The target is a UPF0033 domain-containing protein from Thalassotalea.

Target sequence: MIYRYDGASDRCPVPLVQTRLLLKKMDKTDSCIVILKDSGSTRDIPKYLTEKGYYFTSTSHDDGCVELHITIGK

Starting minibinder sequence: SLRILRKFRLMARLVARVAKEFYGPKGSREAERKILEYYRRGGSLKDAREKIIDELLDEAEEKLPEERVLKFGEGLRKAYSEVFDN

This is the structural model for those sequences.
Amino acid sequence: MIYRYDGASDRCPVPLVQTRLLLKKMDKTDSCIVILKDSGSTRDIPKYLTEKGYYFTSTSHDDGCVELHITIGK
Amino acid sequence: SLRILRKFRLMARLVARVAKEFYGPKGSREAERKILEYYRRGGSLKDAREKIIDELLDEAEEKLPEERVLKFGEGLRKAYSEVFDN
């Protein structure tokens, strides 16, 4: 399954809370796509993912949003 | 230094108030202690939001249903806004 959360209108730490809850629902075959705009969230969420060992790719969009594609490592 | 201490004490009081709503007086005291302990260990205010939030959310996700975790997160947003936006 691919979980999705559009956090473009949410402010820190709400996007972090939402992302953490989605990650808890995922198994190793799942992924999720998270859209962020808040500067605190675009800083904090990638740091969280790195510290917890998640794999992710990041894409910056012209409207200022950052898109994260997150998978569970191994 | 005095300005930083004031922000940590304000953050501790506001977060403790949120924690009391969800966990009662014991949870409120624990949340306050965690924040003040972070300050005493030389933690920066810049990093405090991230690290303290992670610990509070770990506990909330363990003890509260999902909808309550979301409301707890919104409470934290308001508390941190008062500390960092003022």

All structures and outcomes described here are computed from predictions of the binding interface, not measured.

The first design makes the binder changes R49Y/K63Y in helix 3. R49 lies near the like charge of target R43, while K63 has no steady target contact. The pair ranks far lower, so the starting sequence remains the template, the best design so far. The variant cannot be placed reliably on the target, leaving the cause unclear.

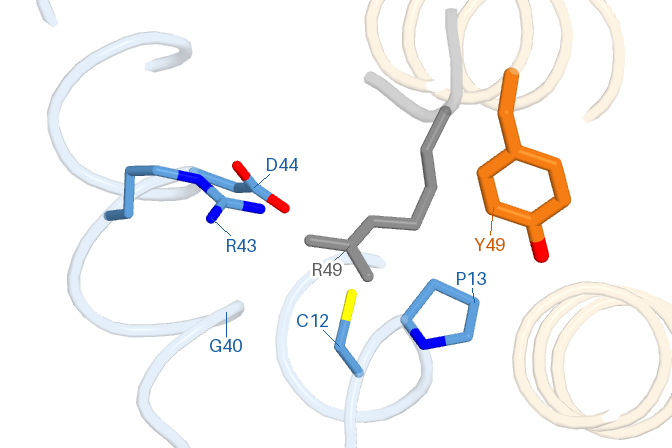
R49Y, overlaid on the template's pose near target R43 and D44, with the old side chain gray, the new one orange and target residues blue. Throughout, dashed lines are the polar contacts of just the one model drawn; the text goes by what most predictions agree on, which may be fewer bonds.

In E50F/G73L, E50 of helix 3 starts out salt-bridged to target K47 and close to the acidic D44, while G73 of helix 4 grazes target P13, V14 and V17. This design ranks lower and is dropped. Its binding position is uncertain, and neither change can be blamed alone.

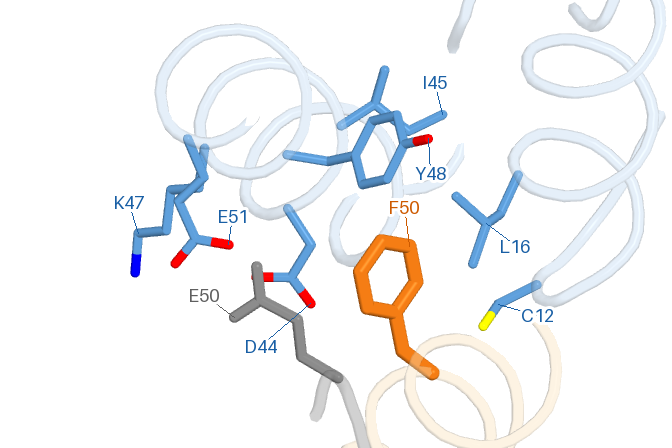
E50F beside target D44, K47, Y48 and E51.

D54N replaces a helix 3 aspartate that forms a salt bridge with target R20 and sits near target E51. The design ranks far higher and becomes the template. N54 hydrogen-bonds to R20, and binder E61 gains contact with target L21. The neutral amide probably removes repulsion from E51 while still giving the arginine a partner.

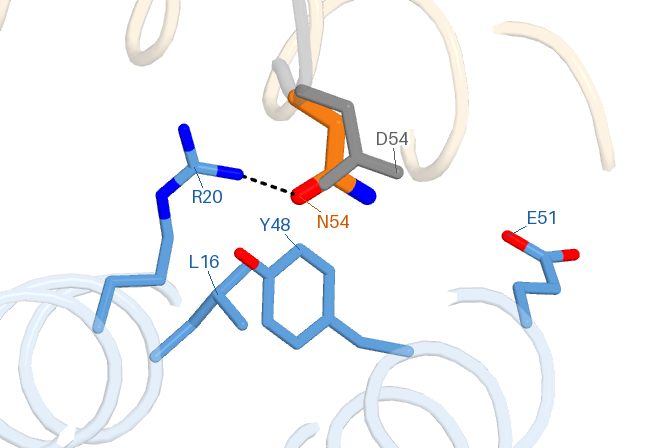
D54N with target L16, R20, Y48 and E51.

E50Y changes a glutamate that now rests against target D44 and K47, pairing with the lysine and lying near target E51. It is expected to help and is kept. Y50 lies against target D44, K47, Y48 and E51, hydrogen-bonding to E51 and the Y48 backbone. Binder D47, R49 and N54 also gain contacts with target K47, C12 and Y48, respectively. Broader packing and less repulsion plausibly outweigh the lost salt bridge.

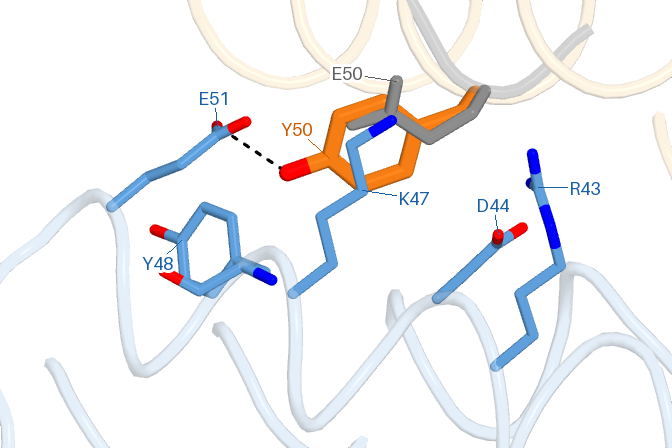
E50Y among target D44, K47, Y48 and E51.

Y23L alters a helix 1 residue with no steady target contact. The result ranks higher and is carried forward. L23 also stays off the target, while binder E61 loses contact with target K24 and binder R77 loses a hydrogen bond to the target C12 backbone. These contacts do not explain the gain.

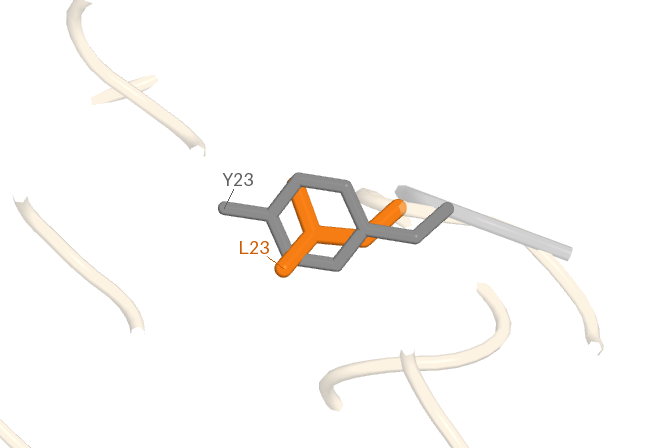
Y23L, with no target residue close enough to draw.

G43L/I53T combines a loop glycine that lacks steady target contact with a helix 3 isoleucine that touches target P13. Together the changes are expected to help, and both enter the template. The smaller, more polar T53 still meets P13, and L43 makes no lasting contact, so the source of the benefit is unresolved.

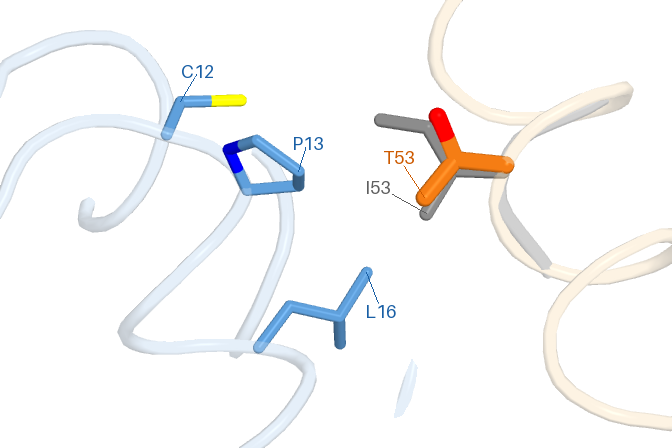
I53T near target C12, P13 and L16.

G27S adds a small side chain in helix 2, away from the target. The ranking hardly moves, and the template keeps glycine. Serine makes no steady target contact either.

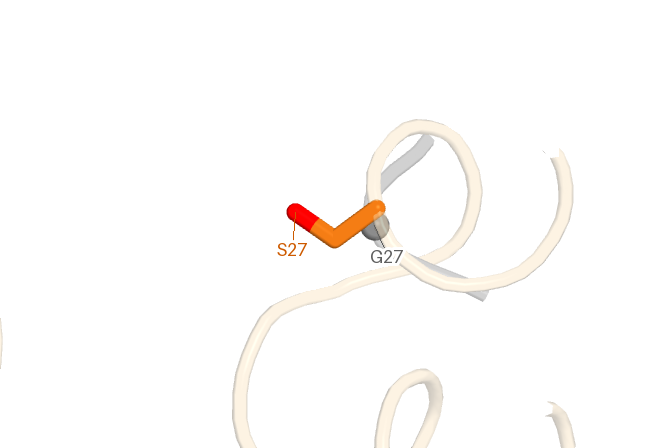
G27S, with no target residue in drawing range.

K46E reverses the charge of a helix 3 residue that only brushes target R43. It ranks about the same and is not adopted. Glutamate could attract the arginine, but the contact remains marginal, probably too slight to matter.

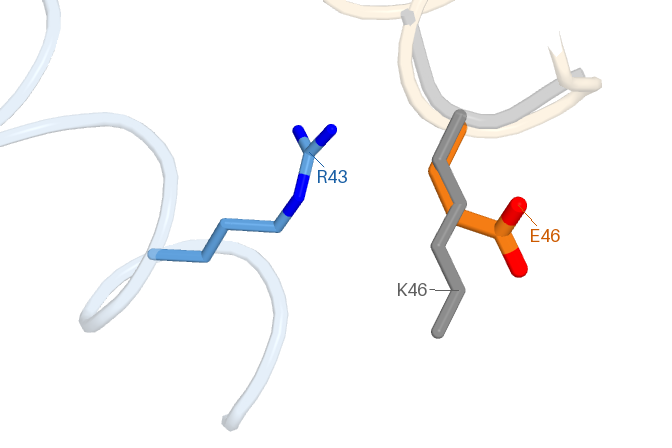
K46E beside target R43.

Y50F removes the hydroxyl from the tyrosine that hydrogen-bonds to target E51 and the Y48 backbone. Little difference is expected, and Y50 stays. F50 loses those bonds but preserves the packing against target D44, K47, Y48 and E51, suggesting that the ring supplies most of the benefit. This casts suspicion on G73L in the earlier E50F/G73L design, although that used a different template.

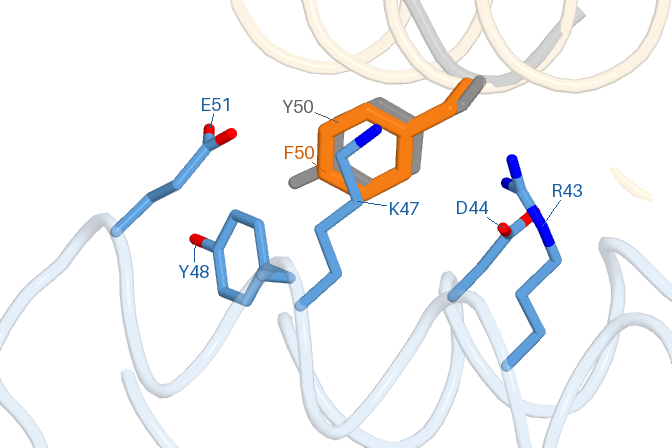
Y50F against target D44, K47, Y48 and E51.

K46Q puts a neutral amide in place of the lysine at the edge of target R43. The design ranks level with the template, which is retained. Q46 also just skims the arginine, so charge here appears unimportant.

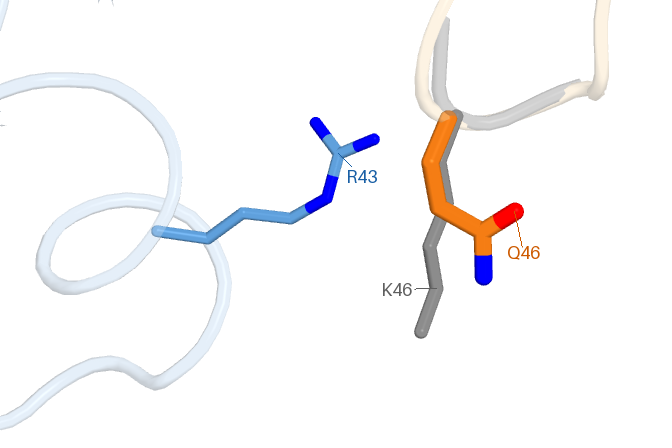
K46Q next to target R43.

D85W replaces a loop aspartate near the binder's C-terminus that forms a salt bridge with target R11. The change is expected neither to help nor to hurt, and is left out. Tryptophan finds no steady partner, which suggests that the lost bridge contributes little.

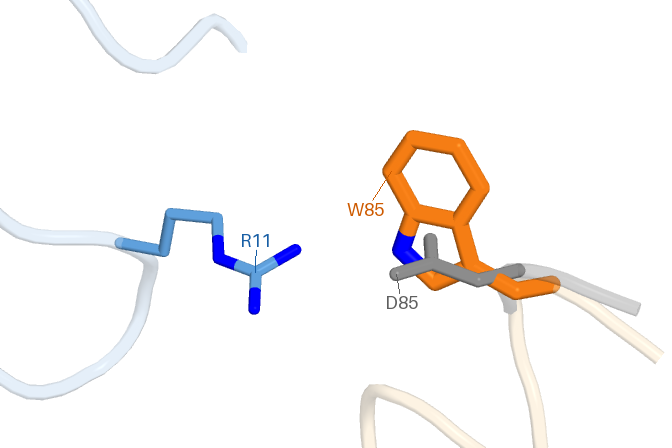
D85W and target R11.

L70Y/G73F enlarges two helix 4 residues: L70 touches target Q18 and L21, and G73 lightly meets target P13, V14 and V17. The pair is expected to hurt and is discarded. Y70 keeps its partners and F73 presses against P13 and V17. Helix 3 gains some polar contacts, but binder T53, L57 and E61 lose their packing against target P13, L16 and R20, respectively. The added bulk may shift how that helix sits, though neither change is tested alone.

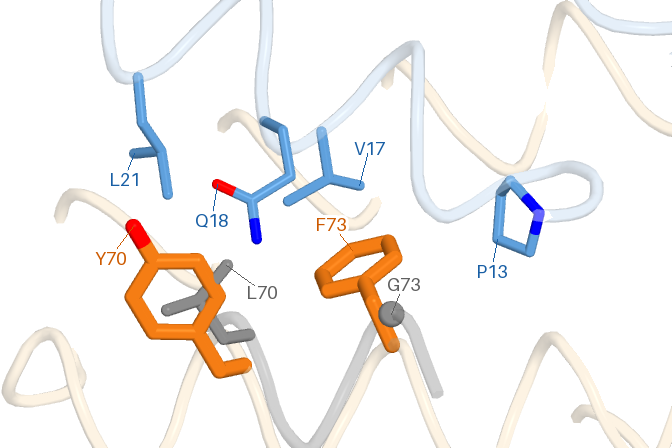
L70Y/G73F facing target P13, V17, Q18 and L21.

Y50Q/L70F changes both the ring spanning target D44, K47, Y48 and E51 and the leucine against target Q18 and L21. This combination ranks lower, so the template stands. Q50 reaches only D44, hydrogen-bonding to its backbone, and F70 retains only Q18. Binder V69 also loses target L21, and binder E66 its salt bridge to target K25. Reduced packing at either site could account for the decline.

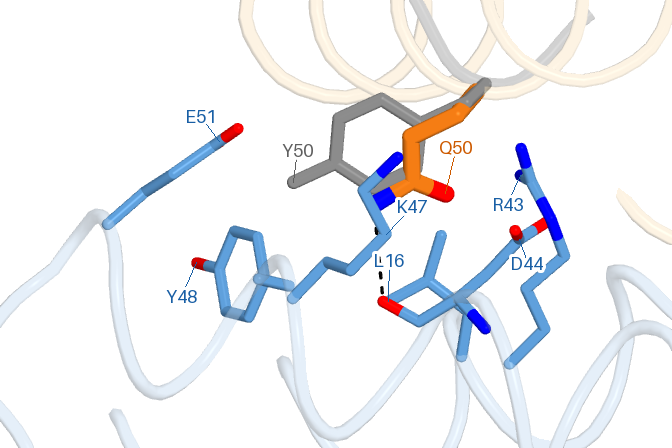
Y50Q near target D44, K47, Y48 and E51.

D47Q neutralizes a helix 3 aspartate that pairs with target R43 and K47. Its rank is essentially unchanged, and D47 remains. Q47 has no steady target contact, so these salt bridges seem dispensable, perhaps because water competes for the charges.

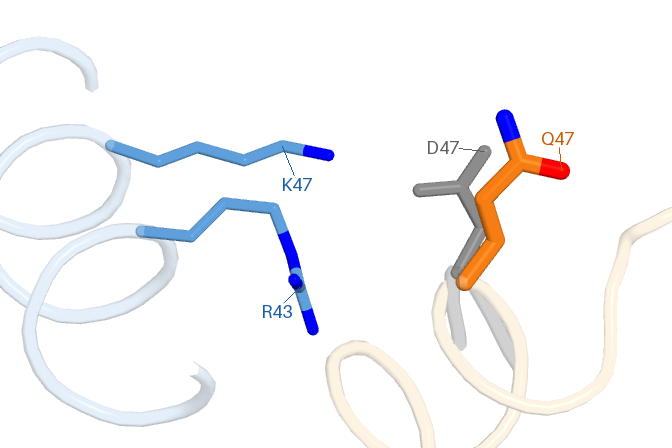
D47Q with target R43 and K47.

E61Q removes the charge from a helix 3 glutamate that touches target L21 and forms a salt bridge with target R20. The effect is predicted to be neutral, and the change is not kept. Q61 hydrogen-bonds to R20, still touches L21 and adds a backbone hydrogen bond with target K24, which may compensate for the lost bridge.

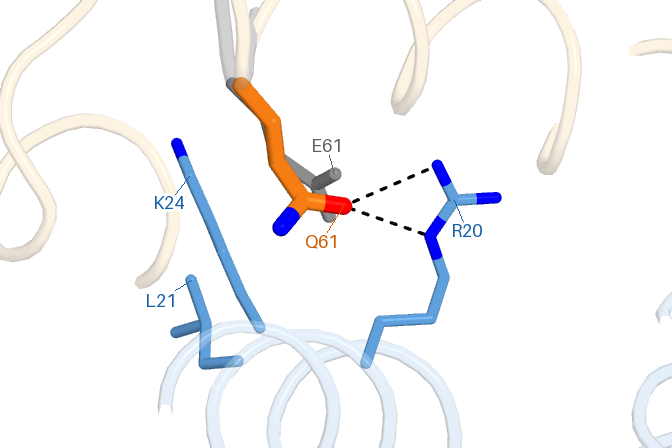
E61Q beside target R20, L21 and K24.

L57D puts an acid in place of the helix 3 leucine lying against target L16, V17 and R20. The design ranks alongside the template without replacing it. D57 gives up L16 but still touches V17 and R20, and a new salt bridge to the arginine may offset the lost hydrophobic contact.

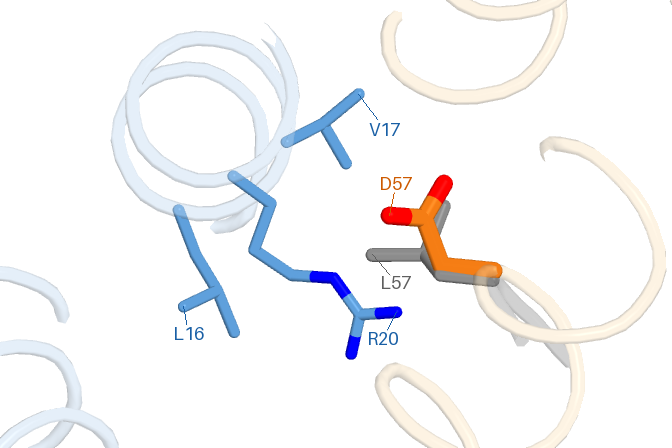
L57D facing target L16, V17 and R20.

L57F exchanges that same leucine, on target L16, V17 and R20, for an aromatic ring. No appreciable change is expected, and leucine is retained. F57 keeps those partners and reaches target P13, while binder E61 gains a salt bridge to target K24. The site apparently has room for a ring without rewarding it.

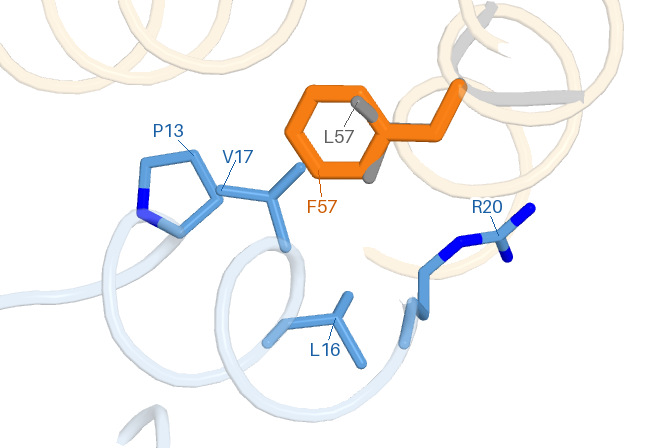
L57F among target P13, L16, V17 and R20.

The best design overall carries Y23L/G43L/E50Y/I53T/D54N. It ranks far higher than the start, and its interface is predicted with confidence.

Final sequence: SLRILRKFRLMARLVARVAKEFLGPKGSREAERKILEYYRRGLSLKDARYKITNELLDEAEEKLPEERVLKFGEGLRKAYSEVFDN

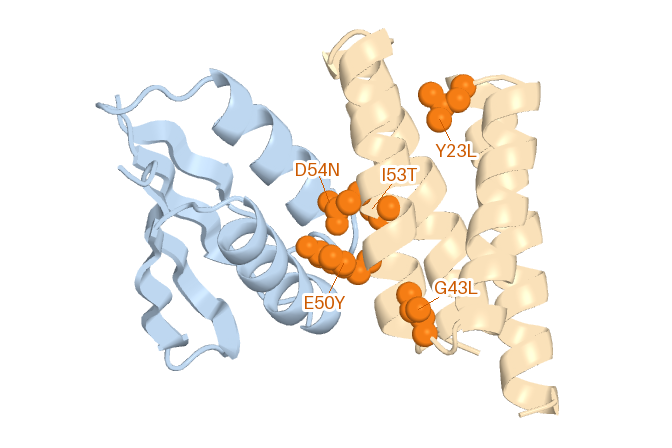
The final complex, with the target pale blue, the binder pale orange and side chains that differ from the start as orange spheres.

The predictions favor a binder that meets this target through helices 3 and 4. Near target E51, they prefer uncharged side chains to acids: asparagine at binder position 54, hydrogen-bonding to target R20, and an aromatic ring at position 50, where tyrosine and phenylalanine serve about equally. Binder T53, L76, R77 and Y80 gather around target P13, while binder V69 and L70 cover target L21. Position 57 accepts leucine, phenylalanine or aspartate, and the charges at binder positions 46, 47, 61 and 85 can each be removed with little predicted effect. Y23L and the pair G43L/I53T are favored for reasons the contacts do not reveal.

The combinations to avoid are R49Y/K63Y, E50F/G73L, L70Y/G73F and Y50Q/L70F. Most of them add bulk at binder position 70 or 73, so leucine and glycine are the safer choices there, although neither position is changed in isolation.